# A minibinder against a Francisella tularensis helicase

The target is a DEAD/DEAH box helicase family protein from Francisella tularensis.

Target sequence: KTVLSAFDIASIIPKRCLFVVHRTNIAIKAQETFDKVISDKTLGLYTGGNITSAEYLFATVQTLKNSKVLANFKSIDFEYIIIDEVHHAEAESYKKVLAHFTPKFLLGMTA

Starting binder sequence: DLKELFSFMRKTRDKDKILKALKKYGLKIIEEEDDHLVAHFKSDNDDTYEIELYFPPGILIMILTNLN

In silico complex, binder last:
């Protein structure tokens, strides 16, 4: 899943991308995968224990769902949003995050 | 290849053009509706995926489901 998404972005390089997951280890692995295929963008984690500012941001829904955190982002800050396990039990948290943003492209992945 | 298809879909975001591309790349069309498309394809490791596409104004929403 993550490899397909990273490869897809390498074909078209959006200005900014947000990858939203429910676990920090998934965000770290996604960042590692993107780092192998994207070399001209800054990559960063946005999790409870790691807060960075970057062009490509790998975040947990638990961190992003906080209204004060969401207020730091404009609705158009990310052209691409990728949601892993989009039908997971955290559905309401994902809805809150997605209601804030208006990307050009939204990719959801599930099993 | 599927990378070219996905790149085209993101750049185009036009339902009719995307439908033609899905057929050109050999995906099995499951549903054709006014506001969405559903198709199936096989990945490199022979997993079957369902792809759902929705076209709100100015946005392409793509949902990929592993059916295996």
């Amino acid at each position: 899943k993550t490899v397909l998404s990273a490869f897809d972005i390498a074909s078209i390089i959006p200005k900014r991308c947000l990858f939203v997951v429910h676990r920090t280890n998934i965000a770290i692995k996604a960042q590692e995968t993107f780092d192998k295929v994207i070399s001209d963008k800054t990559l960063g984690l946005y999790t409870g224990g790691n807060i960075t500012s970057a062009e490509y941001l790998f975040a947990t829904v638990q961190t992003l769902k906080n209204s004060k955190v969401l207020a730091n982002f404009k609705s158009i800050d990310f052209e691409y949003i990728i949601i892993d396990e989009v039908h997971h039990a955290e559905a309401e948290s994902y809805k809150k995050v997605l209601a804030h943003f208006t990307p050009k492209f939204l990719l959801g992945m599930t099993a | 290849d599927l990378k070219e298809l996905f790149s085209f879909m993101r750049k185009t975001r036009d339902k009719d053009k995307i439908l033609k591309a899905l057929k050109k790349y050999g995906l099995k069309i499951i549903e054709e509706e006014d506001d969405h498309l559903v198709a199936h394809f096989k990945s490199d490791n022979d997993d079957t995926y369902e792809i759902e596409l929705y076209f709100p104004p100015g946005i392409l929403i793509m949902i990929l489901t592993n059916l295996n």

Every structure described here, and every gain, loss or neutral effect, is a computational estimate rather than a measurement.

## The binder's pairing strand and the loop before it

Trial 1 makes F6K, S7E and L60Y in the starting design. Binder Phe6 rests on target Leu4, Ser7 grazes target Asp8 and Ile12, and Leu60 lies against target Phe105 while pairing its backbone with Lys104 and Leu106. In the prediction, the set appears to compromise binding severely. No reliable pose emerges to show which substitution is responsible, and the starting design remains the incumbent, the best so far.

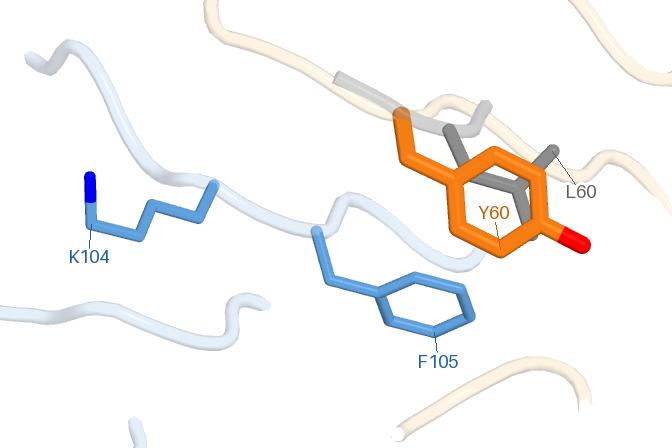
L60Y beside target Lys104 and Phe105, with the old side chain gray, the new one orange and target residues blue. Here and below, any dashes link polar atoms that lie close in one sampled model; a bond that most other predictions lack is treated as absent in the text.

Trial 2 makes I59R in the loop before the strand, where isoleucine only brushes target Pro103 and Lys104. Modelled in complex, the variant is seemingly a stronger binder, and it becomes the incumbent. Arg59 lies along target Thr102, Pro103 and Lys104 and hydrogen-bonds to the Pro103 backbone, so its advantage is probably a long side chain tipped with hydrogen-bond donors. Elsewhere, binder Ser7 gains a hydrogen bond to target Ser11, and binder Leu64 reaches target Met109.

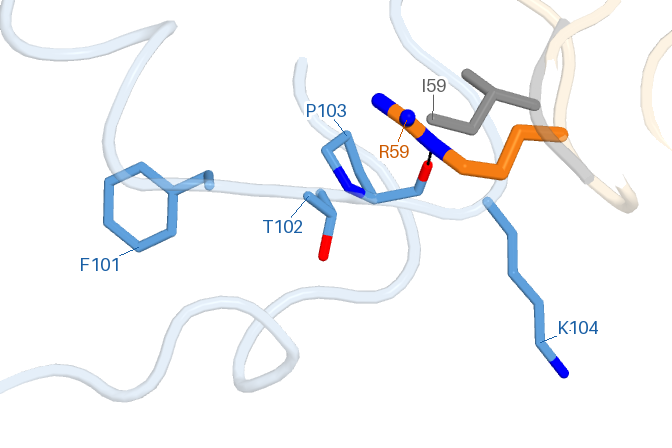
I59R beside target Thr102, Pro103 and Lys104.

Trial 3, R59Y, puts an aromatic ring in place of the arginine bonded to target Pro103. The predicted verdict is a large loss. Tyrosine still touches target Pro103 and Lys104, but the backbone bond and Thr102 contact disappear, as does binder Ser7's bond to target Ser11. A rigid ring presumably cannot place its donor where arginine does.

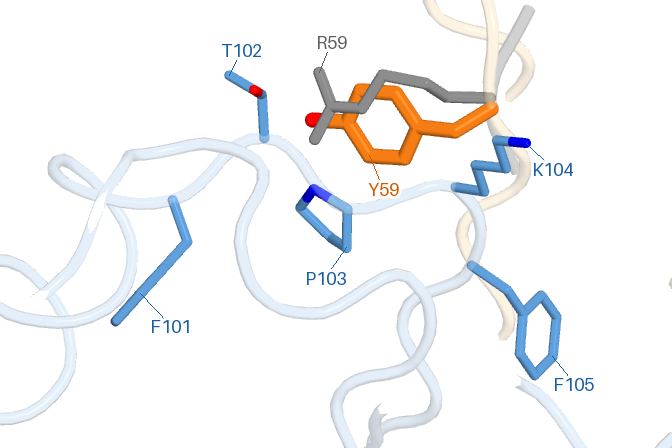
R59Y with target residues Phe101 through Phe105.

Trial 4 replaces the same arginine through R59E and adds I63L, where the binder's isoleucine skims target Gly108. The pair is predicted to disfavor complex formation strongly, and no dependable pose results. Glutamate's carboxylate cannot donate a hydrogen bond to a backbone carbonyl, which may matter, although I63L could contribute.

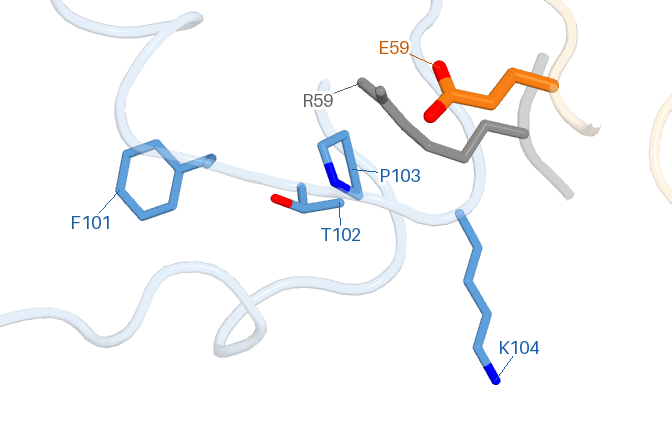
R59E near target Thr102, Pro103 and Lys104.

## The binder's first helix and nearby loops

Trial 5 makes K11R, at a lysine resting on target Ile12. By the calculation, the substitution appears neutral, and it is not kept. Arg11 finds no lasting partner, and binder Leu64 leaves target Met109. Neither lost contact seems decisive in this setting.

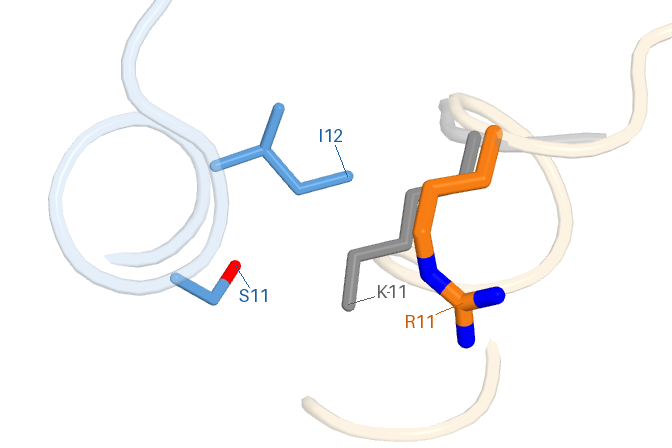
K11R near target Ser11 and Ile12.

Trial 6, R10E, reverses the charge of an arginine that hydrogen-bonds to the target's Asp8 backbone and touches its Ile12, Tyr80 and Phe105. The modelled variant is seemingly no different as a binder, so the incumbent stands. Glu10 keeps that packing and hydrogen-bonds to target Tyr80, but sits against the like-charged Asp8; binder Leu64 again loses target Met109. The new bond may offset these costs, and positive charge seems dispensable here.

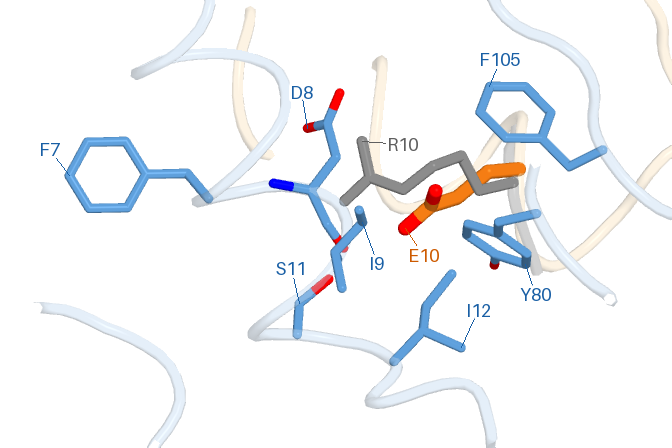
R10E among target Asp8, Ile12, Tyr80 and Phe105.

Trial 7 combines R13M, G58A and R59S. Binder Arg13 touches target Lys104 despite their like charges, Gly58 hardly meets that lysine, and Arg59 holds target Thr102 through Lys104. The computed verdict is a loss. Met13 and Ser59 touch only target Lys104, Ala58 remains marginal, and binder Arg10 loses its bond to target Asp8. Serine is probably too short to reach the target's Pro103 backbone, though its effect is not isolated.

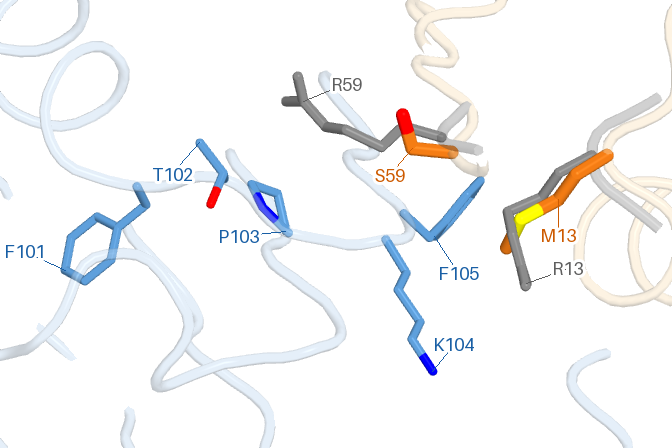
R59S and R13M with target Phe101 through Phe105.

## Packing along the strand and helix

Trial 8 makes L64T. The binder's leucine covers target Leu107 and Met109 while its backbone pairs with Gly108 and Thr110. In the model, the substitution likely disfavors complex formation. Threonine preserves the pairing but loses both side-chain contacts, and binder Ser7 releases target Ser11. This suggests that a sizeable nonpolar side chain adds something that backbone pairing alone cannot supply.

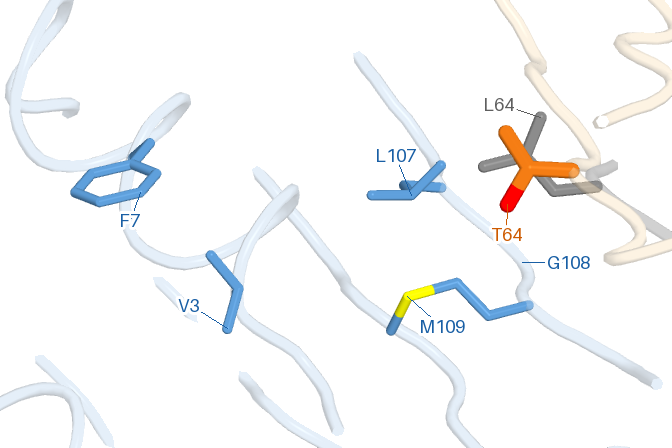
L64T beside target Leu107, Gly108 and Met109.

Trial 9 makes L2Q and F6Y, at helix positions with no persistent target contact in the incumbent. As computed, the pair appears to compromise binding. Gln2 stays unengaged and Tyr6 reaches target Leu4, but binder Ser7 and Leu64 lose target Ser11 and Met109, respectively. The local contacts do not explain the decline.

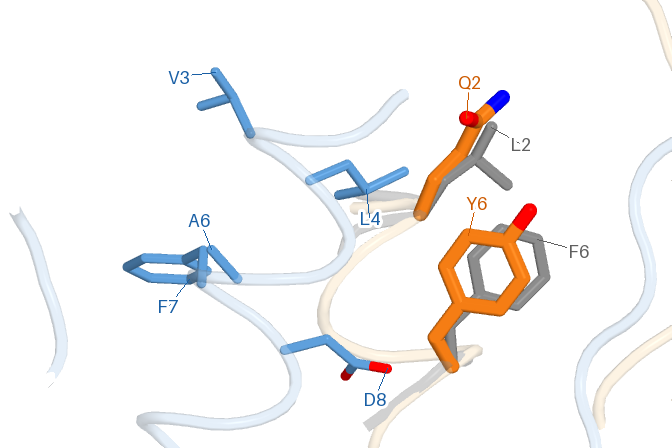
F6Y and L2Q near target Leu4, Ala6 and Phe7.

Trial 10 combines S7T and R10A. Binder Ser7 hydrogen-bonds to target Ser11, while Arg10 engages target Asp8, Ile12, Tyr80 and Phe105. The modelled variant is seemingly a stronger binder, and both substitutions join I59R in the incumbent. Thr7 takes over the bond to the target's Asp8 backbone and the Ile12 contact. Ala10 nestles against target Phe7, Tyr80 and Phe105, with its backbone hydrogen-bonded to Tyr80. A methyl group plausibly fits this aromatic cluster while threonine covers arginine's former duties, but neither can be credited alone.

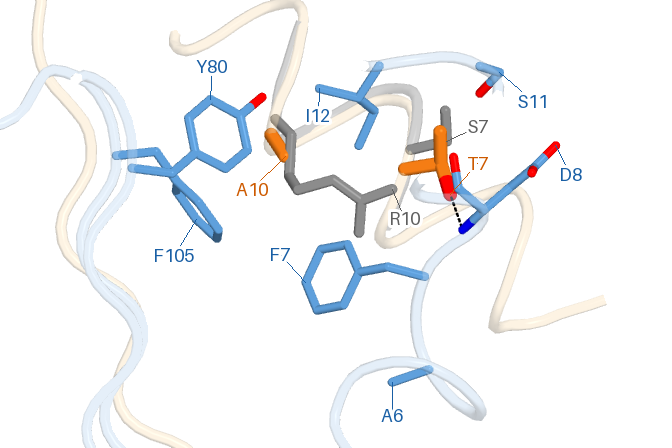
R10A and S7T among target Phe7, Asp8, Ile12, Tyr80 and Phe105.

Trial 11 makes F6M, I63A and L64K. Binder Phe6 now rests on target Ala6 and Phe7, Ile63 grazes target Gly108 and Thr110, and Leu64 pairs with those two residues while touching target Leu107. The predicted verdict is a large loss, with no trustworthy pose. Placing a charge against target Leu107 could be costly, although the other substitutions may share the blame.

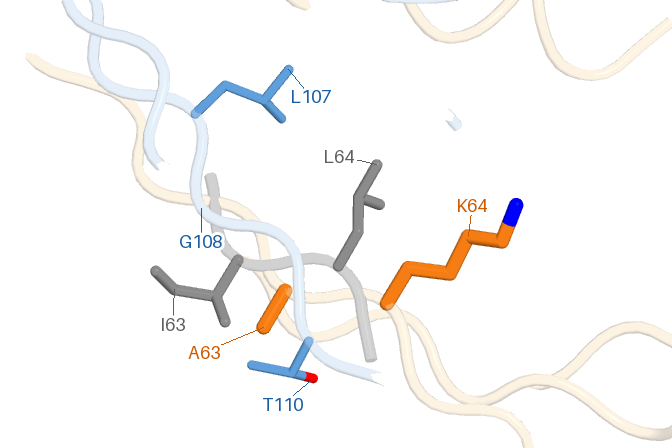
L64K and I63A beside target Leu107, Gly108 and Thr110.

Trial 12 makes L60K, at the leucine that contacts target Phe105 and pairs with the Lys104 and Leu106 backbone. The substitution is expected to disfavor complex formation strongly. The binder finds no convincing placement after this single change, which suggests that the paired strand needs a nonpolar side chain beside the target's ring.

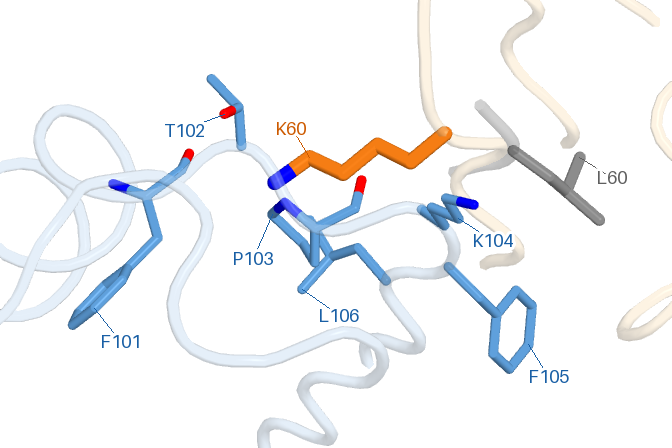
L60K, laid onto the earlier design's pose, beside target Lys104, Phe105 and Leu106.

## Contacts around the target's loops and strand

Trial 13 makes R59K, keeping the charge of the arginine that touches target Thr102 and Lys104 and bonds to the Pro103 backbone. In the prediction, it appears to weaken binding. Lysine retains only the contact with target Lys104. Arginine's value therefore probably lies in the reach and hydrogen-bonding geometry of its guanidinium group, beyond charge alone.

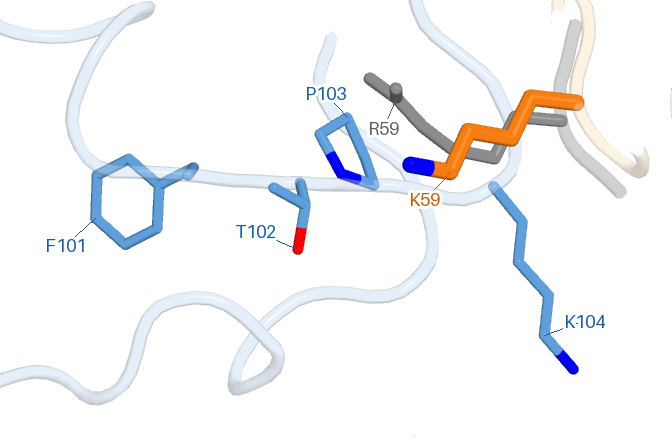
R59K beside target Thr102, Pro103 and Lys104.

Trial 14 combines K3R, K11R and I63W. Binder Lys3 touches target Ala6, Phe7 and Asp8, Lys11 meets target Ile12, and Ile63 scarcely reaches target Gly108 and Thr110. Modelled with the target, the variant seemingly binds more strongly, and all three substitutions enter the incumbent.

Trp63 spreads across target Val86, Leu98, Leu106, Gly108 and Thr110. Arg3 forms a salt bridge with target Asp8, bonds to the Leu4 backbone and lies against Ser5 and Phe7. Arg11 bonds to the side chain and backbone of target Ser11. Binder Thr65 trades packing for a hydrogen bond to target Thr110, while binder Phe6 leaves target Phe7. Covering nonpolar surface and adding polar anchors could both help. K11R was neutral alone in an earlier design, so its share is uncertain.

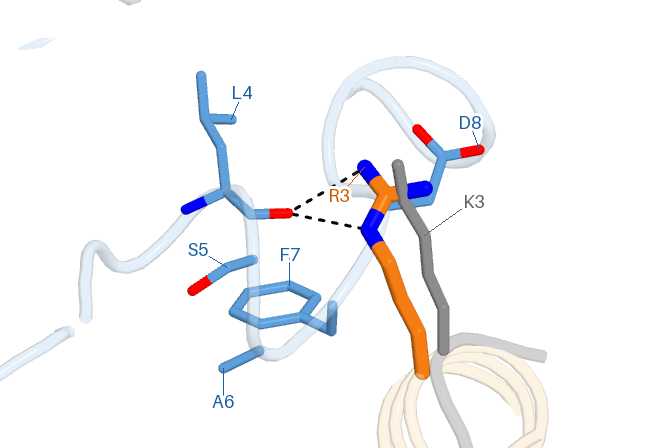
K3R alongside target Leu4 through Asp8.

Trial 15 makes R3Q, A10N and R11K, changing the binder's contacts with target Asp8, the aromatic cluster and Ser11, respectively. The computed verdict is a loss. Gln3 only brushes the target, and Lys11 keeps just target Ile12. Asn10 hydrogen-bonds to target Tyr80 but exchanges Phe7 for Ile12. Binder Thr7 also loses its bond to target Asp8, and Trp63 slips off target Leu106. The thinner hydrogen-bond network along the helix is a plausible cause.

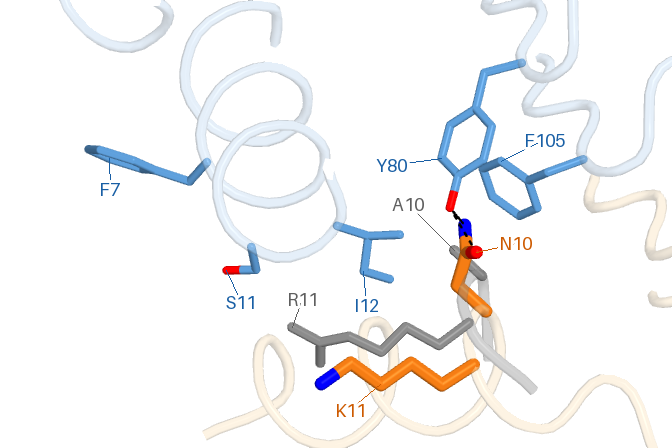
A10N and R11K among target Phe7, Ser11, Ile12, Tyr80 and Phe105.

Trial 16 combines R3I, L64A and T65Y. Binder Arg3 anchors to target Leu4 and Asp8, Leu64 covers target Leu107 and Met109, and Thr65 bonds to target Thr110. As modelled, the set likely disfavors complex formation. Ile3 makes only glancing contact, Ala64 keeps just its backbone pairing, and Tyr65 leans on target Thr110 without a hydrogen bond. Binder Arg11 loses a bond to target Ser11, and binder Met62 and Trp63 lose target Phe105 and Leu106, respectively. The missing leucine packing echoes L64T, but may be only part of the cause.

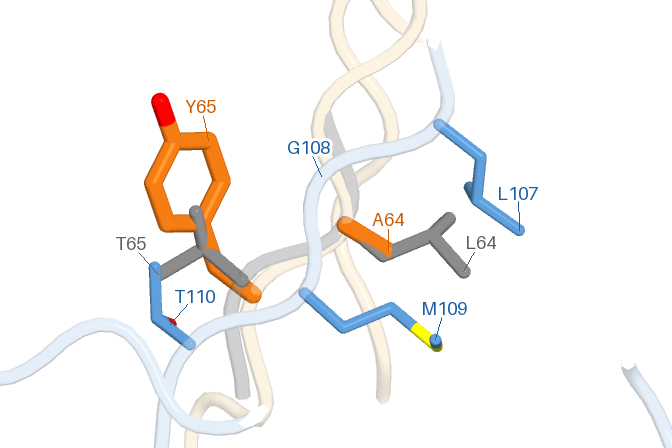
L64A and T65Y along target Leu107 through Thr110.

Trial 17 makes L2Q, R3K and A10G. Binder Leu2 skims target Ala6, Arg3 holds target Leu4 and Asp8, and Ala10 sits in the target's aromatic cluster. By the calculation, the set appears to compromise binding severely. Gln2 is unengaged, Lys3 keeps the salt bridge without the backbone bond, and Gly10 retains only its bond to target Tyr80. Binder Thr7 switches from target Asp8 to Ser11, Arg11 loses a bond to that serine, and Trp63 leaves target Leu106. Glycine removes the packing methyl and may loosen the helix, though it is not tested alone.

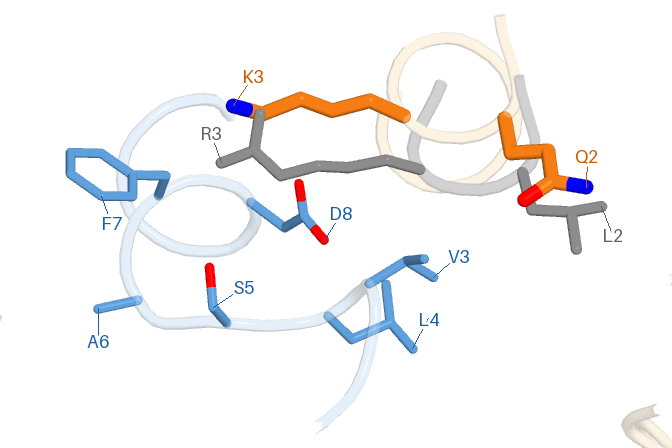
R3K and L2Q near target Val3 through Asp8.

Trial 18 combines R3I, L60I and M62Q. Binder Arg3 bonds to target Leu4 and Asp8; on the paired strand, Leu60 touches target Phe105, and Met62 spans target Phe105 and Leu107. The modelled variant is seemingly a much weaker binder. Ile60 and Gln62 keep their predecessors' contacts, while Ile3 touches only target Leu4. Binder Thr7 moves its bond to the side chain of target Asp8 and leaves Ile12, and binder Ala10 loses target Phe7. The lost arginine anchor and a polar amide on nonpolar surface may both contribute.

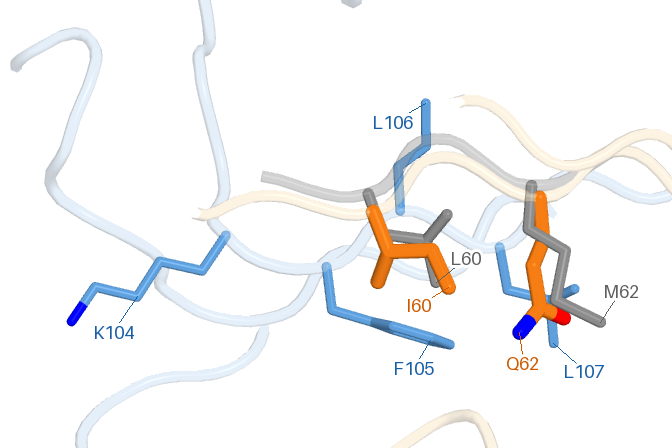
M62Q and L60I along target Lys104 through Leu107.

## The interface as a whole

The best design is the incumbent from trial 14. It carries K3R, S7T, R10A, K11R, I59R and I63W, has a confidently modelled interface, and is predicted to be far better than the start.

Final binder sequence: DLRELFTFMARTRDKDKILKALKKYGLKIIEEEDDHLVAHFKSDNDDTYEIELYFPPGRLIMWLTNLN

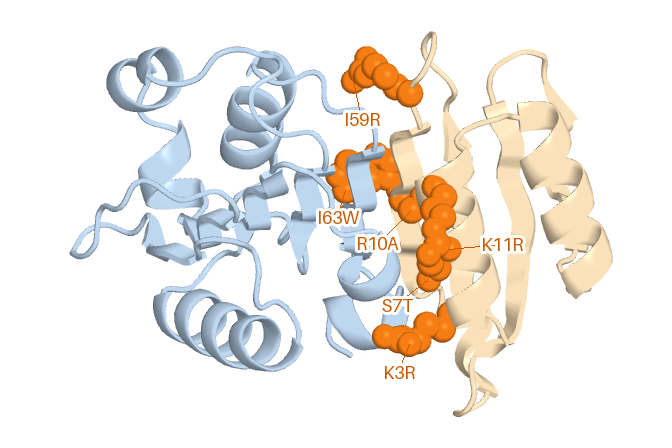
The final complex, with the target pale blue, the binder pale orange and side chains that differ from the start as orange spheres.

The predictions favor a binder strand whose backbone pairs with target Lys104, Leu106, Gly108 and Thr110, and whose nonpolar Leu60, Met62 and Leu64 cover target Phe105, Leu107 and Met109. On the strand's other face, the favored design extends a large aromatic residue, Trp63, toward target Val86 and Leu98. At binder position 59, arginine is preferred over every alternative tried, apparently because it reaches the target's Pro103 backbone.

On the binder's helix, the predictions favor small Ala10 against the target's aromatic cluster, with Arg3, Thr7 and Arg11 donating hydrogen bonds around target Leu4, Asp8 and Ser11. These choices, like Trp63, arrive in combinations, so their individual worth is less certain.

The clearest changes to avoid are replacing binder Arg59, even with lysine, putting lysine at position 60, and shrinking Leu64 to threonine. More tentatively, the predictions disfavor glycine at binder position 10, a polar side chain at 62 and the loss of arginine at 3.